The target is a DUF1871 family protein from Acinetobacter: MSEEQKSDLFIQQIQNVLLHDWDPINIRKDASMQDEYDAYIADILDILENEQATAAEIADCLQAIEHDYMGLAKNPARAEEAAGKIWQYFEEFLA

The starting antibody Fv, numbered sequentially along each chain: VH: QITLKESGPTLVKPTQTLTLTCTFSGFSHRFSGINASWIRQPPGKALEWLASIRSTDKKHYNPSLKSRLTVTKDTSKNQVVLTMTNMDPVDTATYYCARILAYILNYWGQGTLVTVSS VL: DIQMTQSPSSLSTSVGDRVTITCRASQDIIDYVAWYQQKPGKAPKLLIYDATNLISGVASRFSGSGSGTDFTFTISSLQPEDVATYFCQQSLSVPLTFGQGTKLEIK

This is the structural model for those sequences.
């Protein structure tokens, strides 16, 4: 798999986690809204570009989006589960 | 906390073009997720949705006003711009920008009253 | 376009009373309704999304219910700071459409 193919797969994996495991506004069944969370992928990738990145930083980012961008109560369990899956895919991407 | 602020003229003559700017602030380090809508409210009347623009540059317009409306964004300035052509006294209203999250409007600017009069 | 019909158009009641406002959609919108509060001279504020879910920081005396075409917004015990116009909005699709609003006053 080329580096471009590995990057595309990782981005798809993040997209999938945001839509199916995180999904704080319950849009995953709405065919017209499948890209609603795509803008947050860049926020996650910026975290991962840092050598000091942790899964906890991803979870904190998701909770900040929930609260500050969406106006929802934070859901730590949901954010931590989604962040853990993204982190696992990131480790696979680096391998 | 996200804040939105509308700016533009408060008085417009009939037939002129209205241009309103919505400036977003209070994001941490980026506005890559800017999704915005414009809504107006004539004095004492119901809210009317005008247009939305998504972070993907996907745009939607109120069909009854579509020929008069253009929405654009400038991510580098954290701004969304509404242009409305051929203004008429019936278009006198408070104009709001809001952040759109799917189809709900979770953060609103304070609004700006635009009066259309000779 | 989905029409939202709200009732009553105005309501005057006492502090501590239960307030009920209804909204009817012209077609099935499942639970895709939002409720907003607009205080005099201020922008609207989102209180409830998807019929029943409170936005963070919204007081627990506010609630929403309903599905399909008939929706209800309730204030369990009216407070002085709740004087405002309240309106529903269908959140199923564009064009976004709003109820005409209910002006709530205290006697």
């Amino acid at each position: 798999m080329s580096e471009e193919q590995k990057s595309d797969l990782f981005i798809q994996q993040i997209q999938n986690v945001l839509l199916h495991d995180w999904d704080p506004i319950n849009i995953r069944k709405d065919a017209s809204m499948q890209d609603e969370y795509d803008a947050y992928i860049a926020d996650i990738l910026d975290i991962l570009e840092n050598e000091q990145a942790t899964a906890a930083e991803i979870a904190d980012c998701l909770q900040a989006i929930e609260h500050d961008y969406m106006g929802l109560a934070k859901n730590p369990a949901r954010a931590e589960e989604a962040a853990g899956k993204i982190w696992q895919y990131f480790e696979e991407f680096l391998a | 906390q996200i804040t939105l602020k509308e700016s533009g003229p408060t008085l417009v003559k009939p037939t002129q073009t209205l241009t309103l700017t919505c400036t977003f602030s209070g994001f941490s380090h980026r506005f890559s997720g800017i999704n915005a809508s414009w809504i107006r409210q004539p004095p004492g009347k119901a809210l009317e949705w005008l247009a939305s623009i998504r972070s993907t540059d996907k745009k939607h317009y109120n069909p009854s006003l579509k020929s008069r409306l253009t929405v654009t964004k400038d991510t580098s300035k954290n701004q969304v711009v509404l242009t409305m052509t051929n203004m008429d006294p019936v278009d006198t209203a408070t104009y709001y920008c809001a952040r759109i999250l799917a189809y709900i409007l979770n953060y609103w600017g304070q609004g700006t009253l635009v009066t259309v009069s000779s | 376009d989905i029409q939202m019909t709200q009732s009553p158009s105005s309501l005057s009641t006492s502090v501590g009373d239960r307030v009920t406002i209804t909204c009817r959609a012209s077609q099935d919108i499942i639970d895709y309704v939002a409720w907003y509060q607009q205080k005099p001279g201020k922008a609207p504020k989102l209180l409830i999304y998807d019929a029943t879910n409170l936005i963070s920081g919204v007081a627990s005396r506010f609630s929403g219910s309903g599905s399909g075409t008939d929706f209800t917004f309730t204030i369990s015990s009216l407070q002085p700071e709740d004087v405002a116009t309240y309106f529903c909005q269908q959140s199923l699709s564009v064009p976004l459409t709003f109820g005409q609003g209910t002006k709530l006053e205290i006697k």

All structures and binding changes here are computed predictions, and none has been checked by measurement.

Round 1 tests heavy-chain S32E, and the variant's predicted affinity for the target is maintained. In CDR-H1, Ser32 only grazes target Ala39, whereas the longer glutamate reaches target Tyr69 and rests against it. Light-chain Tyr49 also picks up target Ile25. These added contacts bring no clear benefit, so the starting design remains the parent, the design on which the next round builds.

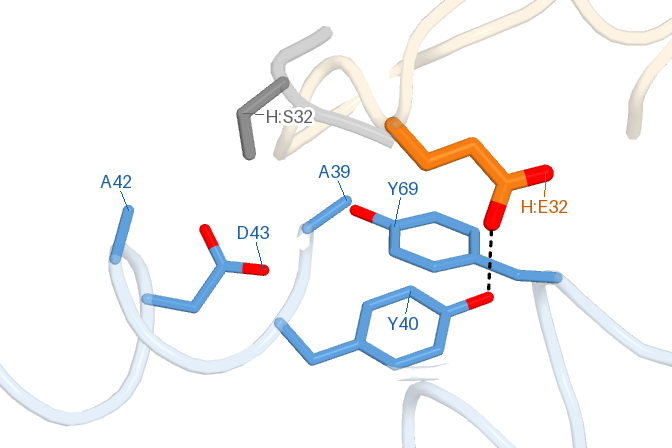
Heavy-chain S32E, with the old side chain in gray, the new one in orange, and target residues including Ala39 and Tyr69 in blue. Only one of the repeated predictions is pictured each time, with dashes for its possible hydrogen bonds; the text counts only contacts that most of the models share.

When light-chain I55M is introduced into the parent in round 2, predicted binding improves. Ile55 in CDR-L2 lies against Gly71 in a target loop; methionine keeps that contact and extends it to Leu72. Its longer, flexible, unbranched side chain probably fits this nonpolar patch better. The gain comes even though heavy-chain Arg30 loses its salt bridge to target Asp43 and heavy-chain Arg99 its packing against target Tyr69. I55M is carried forward.

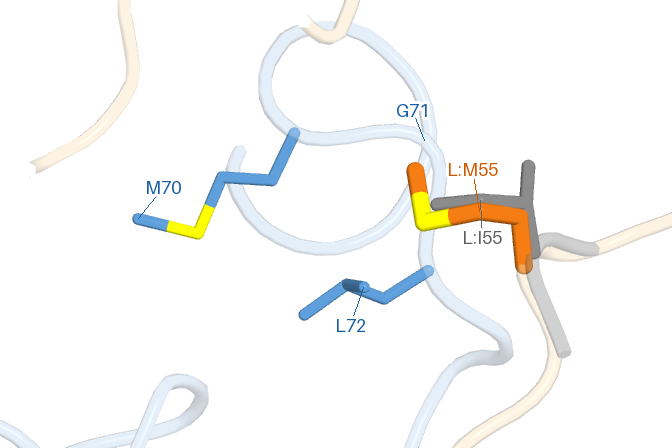
Light-chain I55M beside target Met70, Gly71 and Leu72.

Once heavy-chain S28V and R54W are introduced in round 3, the modelled interaction persists essentially unaltered. Valine in CDR-H1 gives up the hydrogen bonds that Ser28 makes to target Tyr69. In CDR-H2, tryptophan replaces the Arg54 salt bridge to target Glu36 with a hydrogen bond. A neutral donor may therefore serve this carboxylate adequately, although the paired substitutions could mask each other. Neither is kept.

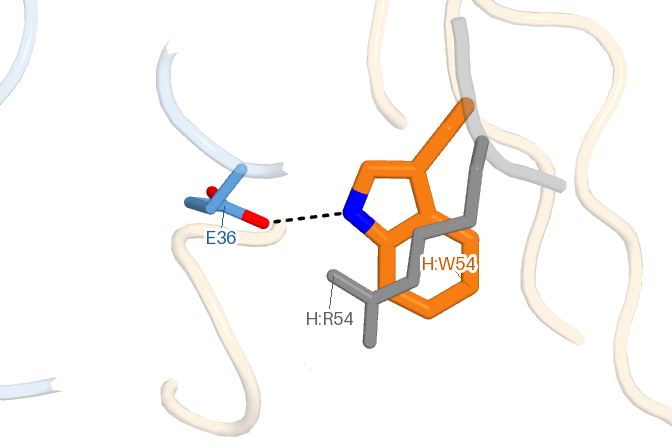
Heavy-chain R54W with target Glu36.

Round 4 sets heavy-chain H29P plus N106S against the parent: predicted binding is weaker. His29 in CDR-H1 only brushes the target, and proline makes no lasting contact. Asn106 in CDR-H3 hydrogen-bonds to the backbone of target Tyr69 and Met70, which the shorter serine apparently cannot reach. Neighboring heavy-chain Tyr107 also loses its bond to the target Asp68 backbone. These losses are a plausible cause, but proline may also distort its own loop. The parent stands.

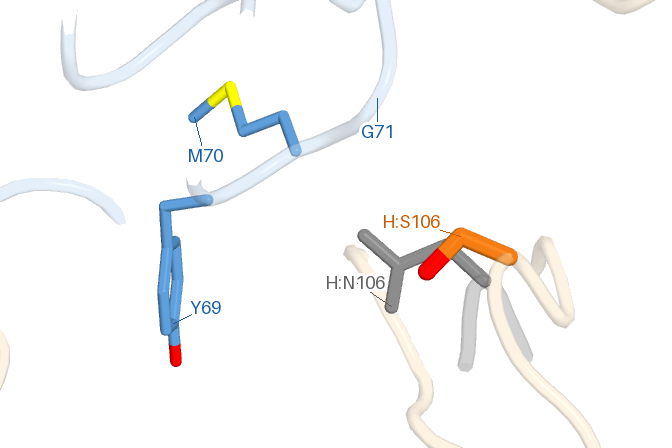
Heavy-chain N106S near target Tyr69, Met70 and Gly71.

In round 5, the predicted affinity of the heavy-chain L101H and Y107R variant decreases sharply. Both positions belong to CDR-H3. Leu101 sits against target Ile25 and Met70; histidine leaves Ile25 and instead engages target Tyr69 through packing and a hydrogen bond to its backbone. Arginine loses the hold that Tyr107 has on target Asp68 and Tyr69. A polar ring probably suits the hydrophobic site poorly, though the cost cannot be assigned to either substitution alone. Both are discarded.

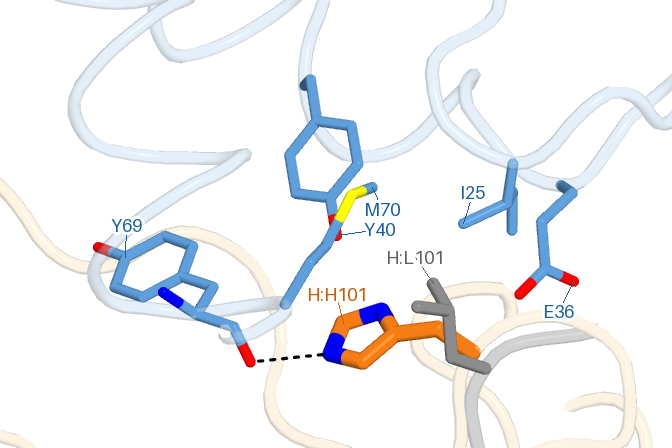
Heavy-chain L101H among target Ile25, Tyr69 and Met70.

When heavy-chain A102P enters the parent in round 6, computed binding declines. Ala102 in CDR-H3 uses its backbone to hydrogen-bond to target Glu36. Proline nestles against target Ile25, Ile27, Met33 and Glu36, but it has no amide hydrogen to donate, and the bond disappears. The extra packing evidently fails to repay that loss or the constraint on the loop. Alanine stays.

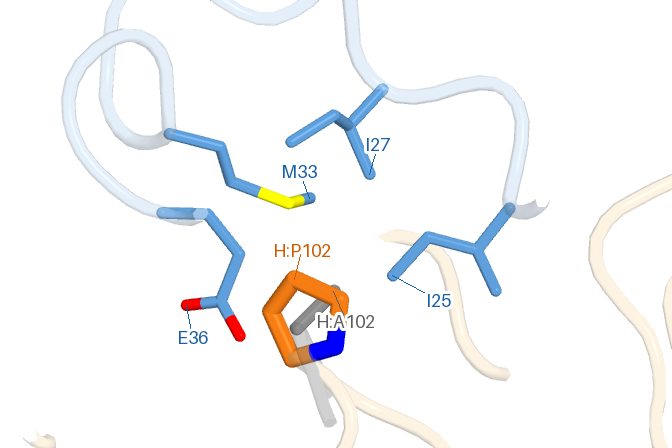
Heavy-chain A102P with target Ile25, Ile27, Met33 and Glu36.

Once heavy-chain H29R is introduced in round 7, the interaction is predicted to remain much as before. His29 skims target Asp43 and Tyr69, while arginine leans on Tyr69 and bonds to it through the CDR-H1 backbone. The contacts do not explain why this brings no advantage, and the parent is unchanged.

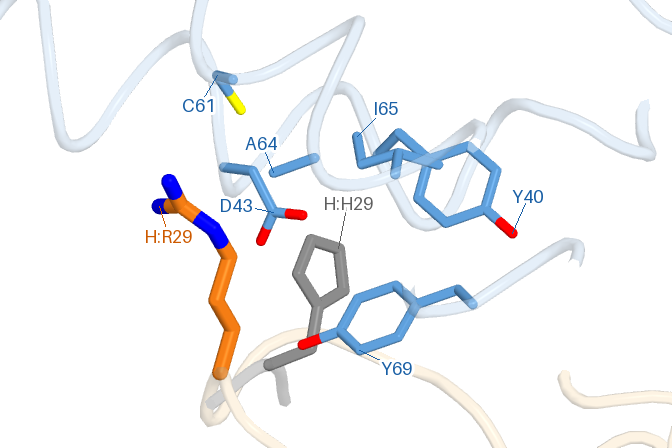
Heavy-chain H29R near target Asp43, Ile65 and Tyr69.

Round 8 compares heavy-chain G33L with the parent: predicted binding is stronger. Lacking a side chain, Gly33 in CDR-H1 hardly reaches target Ala39. Leucine spans Ala39 and Tyr69, both in target helices, and probably fills vacant space with nonpolar surface. Nearby, heavy-chain Phe31 settles onto target Ala64 and Ile65, and heavy-chain Asn35 hydrogen-bonds to Tyr69. These gains seem to outweigh the packing that heavy-chain Ile2 and Tyr107 lose on Tyr69, and the lost bond from heavy-chain Arg99 to target Tyr40. G33L joins I55M in the parent.

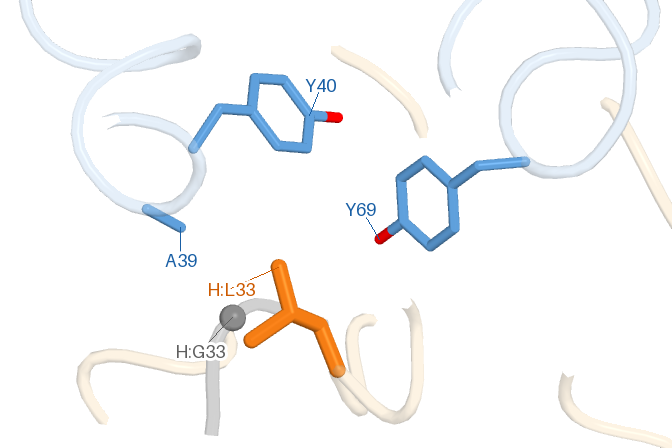
Heavy-chain G33L beside target Ala39, Tyr40 and Tyr69.

The round 9 variant carries heavy-chain R30Y and L33F, and its predicted affinity is maintained. Position 30 stays at the fringe of the interface as either arginine or tyrosine. Phenylalanine retains leucine's contacts with target Ala39 and Tyr69 and adds Tyr40. Leucine may already supply most of what a hydrophobic side chain can offer here. Neither substitution is retained.

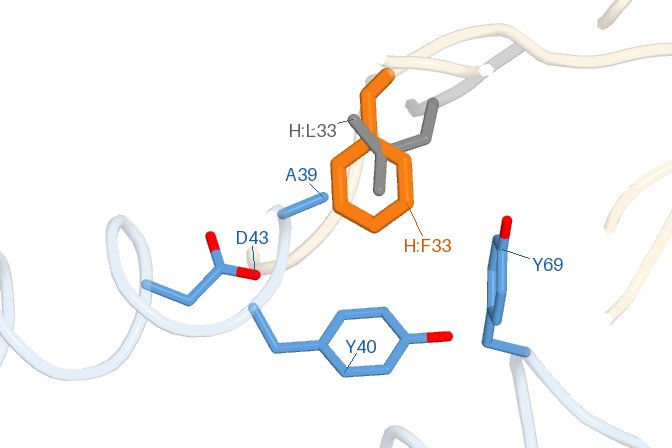
Heavy-chain L33F beside target Ala39, Tyr40 and Tyr69.

When heavy-chain S55I and Y107S are introduced in round 10, modelled binding holds steady. Isoleucine in CDR-H2 turns a glancing contact with target Ala39 into proper packing. In this parent Tyr107 only skirts the target from His67 to Gly71, so serine, which makes no stable contact, may have little to lose. Heavy-chain Asn35 and Asn106 do lose hydrogen bonds to target Tyr69, so gains and losses could also be cancelling. The pair is set aside.

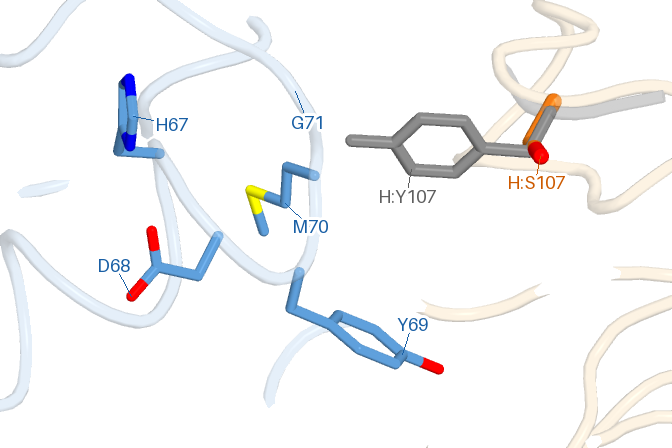
Heavy-chain Y107S alongside target His67 through Gly71.

Once heavy-chain F31I and L101Y are introduced in round 11, the predicted interaction weakens greatly. Isoleucine forfeits the packing of Phe31 against target Ala64, Ile65 and Tyr69. Tyrosine at 101 behaves as histidine does, engaging target Tyr69 and Met70 but abandoning Ile25. Heavy-chain Asn35 and Arg99 also lose their bonds to Tyr69, and new salt bridges from heavy-chain Arg30 to target Asp43 and Asp46 do not compensate. The resemblance to round 5 suggests that Leu101 matters, although neither round isolates it. Both substitutions are dropped.

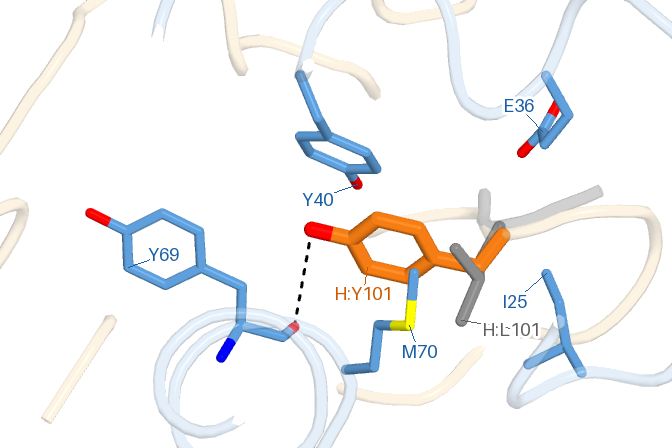
Heavy-chain L101Y among target Ile25, Tyr69 and Met70.

Round 12 weighs light-chain L54Y against the parent: predicted binding is about equivalent. Leu54 in CDR-L2 has no persistent partner on the target, and tyrosine merely brushes target Leu72, so this position seems too peripheral to matter much. Elsewhere, light-chain Tyr49 gains a hydrogen bond to the target Pro24 backbone, while heavy-chain Phe31 slips off target Tyr69. Leucine is kept.

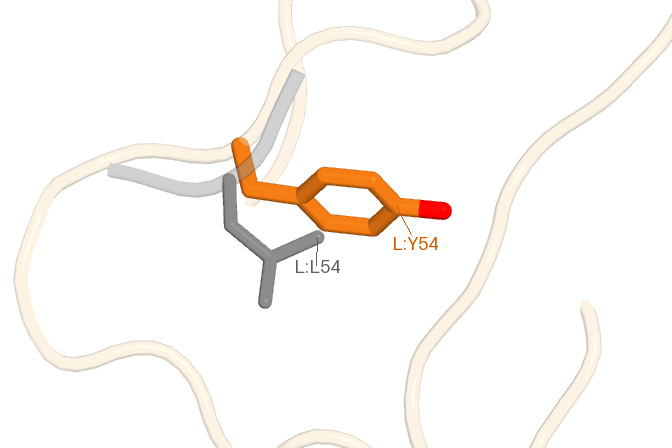
A close view of light-chain L54Y.

In round 13, the heavy-chain R54S variant's predicted affinity decreases. Arg54 forms a salt bridge with target Glu36, and the short, neutral serine loses touch with the target. Read alongside round 3, where tryptophan still bonds to Glu36, this suggests that the position needs a hydrogen-bond donor long enough to reach the acid. Arginine remains in the parent.

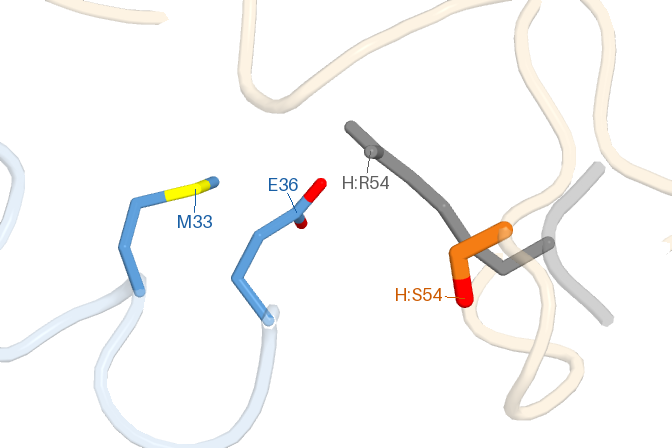
Heavy-chain R54S with target Met33 and Glu36.

When light-chain I30D and V94F are introduced in round 14, predicted binding improves. In CDR-L1, aspartate loses the faint contact of Ile30 with target Lys29, although a longer-range charge attraction is conceivable. In CDR-L3, phenylalanine just reaches target Met33, which valine does not. The clearer changes lie elsewhere: heavy-chain Arg54 gains a salt bridge to target Asp35, heavy-chain Thr56 rests against that same residue, and heavy-chain Phe31 meets target Asp43, while light-chain Tyr49 leaves target Ile25. The benefit may come from a small shift of the whole Fv, and neither substitution can claim it alone. Both are carried forward.

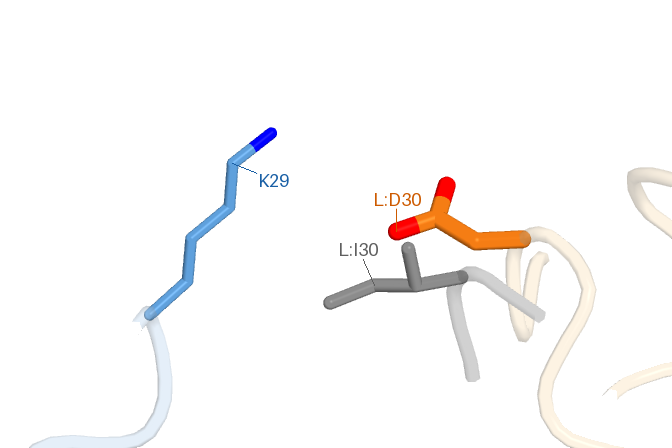
Light-chain I30D near target Lys29.

Once light-chain T52S is introduced in round 15, the computed interaction persists at about the same strength. Neither threonine nor serine at this CDR-L2 position engages the target consistently. Light-chain Tyr32 loses a hydrogen bond to target Asn26 at no evident cost. T52S is not adopted.

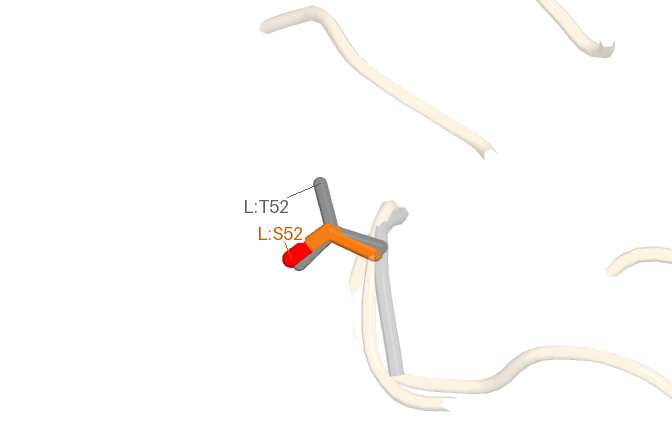
A close view of light-chain T52S.

The best design is the round 14 variant, which combines heavy-chain G33L with light-chain I30D, I55M and V94F. It is predicted to bind far better than the starting Fv, and its interface is modelled with confidence.

Its sequence is: VH: QITLKESGPTLVKPTQTLTLTCTFSGFSHRFSLINASWIRQPPGKALEWLASIRSTDKKHYNPSLKSRLTVTKDTSKNQVVLTMTNMDPVDTATYYCARILAYILNYWGQGTLVTVSS VL: DIQMTQSPSSLSTSVGDRVTITCRASQDIDDYVAWYQQKPGKAPKLLIYDATNLMSGVASRFSGSGSGTDFTFTISSLQPEDVATYFCQQSLSFPLTFGQGTKLEIK

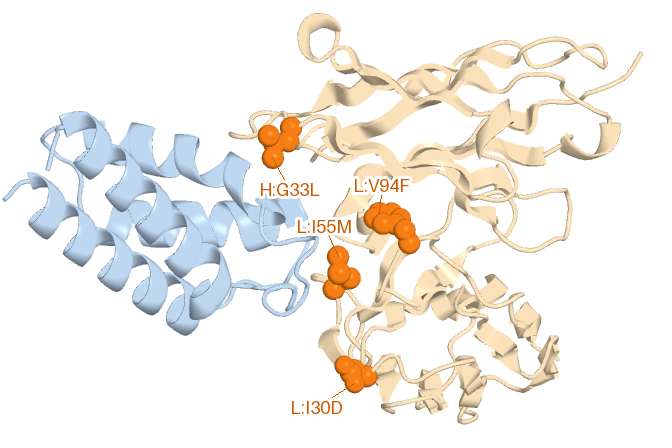
The final complex, with the target in pale blue, the binder in pale orange and the substituted side chains as orange spheres.

Against this target, the predictions favor hydrophobic cover around Tyr69 and the loop that follows it. Heavy-chain position 33 suits leucine, or perhaps phenylalanine, against target Ala39, Tyr40 and Tyr69, with aromatic heavy-chain Phe31 alongside on target Ile65. Heavy-chain position 101 appears to want an aliphatic side chain against target Ile25 and Met70, and light-chain position 55 favors methionine over isoleucine at target Gly71 and Leu72.

They also favor well-placed polar anchors on the heavy chain: a long donor such as Arg54 facing target Asp35 and Glu36, a free backbone amide at 102, and probably Asn106 against the backbone of target Tyr69 and Met70. Light-chain Asp30 and Phe94 are favored as a pair, for uncertain reasons.

The predictions disfavor serine at heavy-chain 54 and proline at 102. On the evidence of paired substitutions, they also argue against polar rings at heavy-chain 101 and against shrinking Phe31 or Asn106. New contacts alone are a poor guide, since several variants add them with no predicted gain in binding.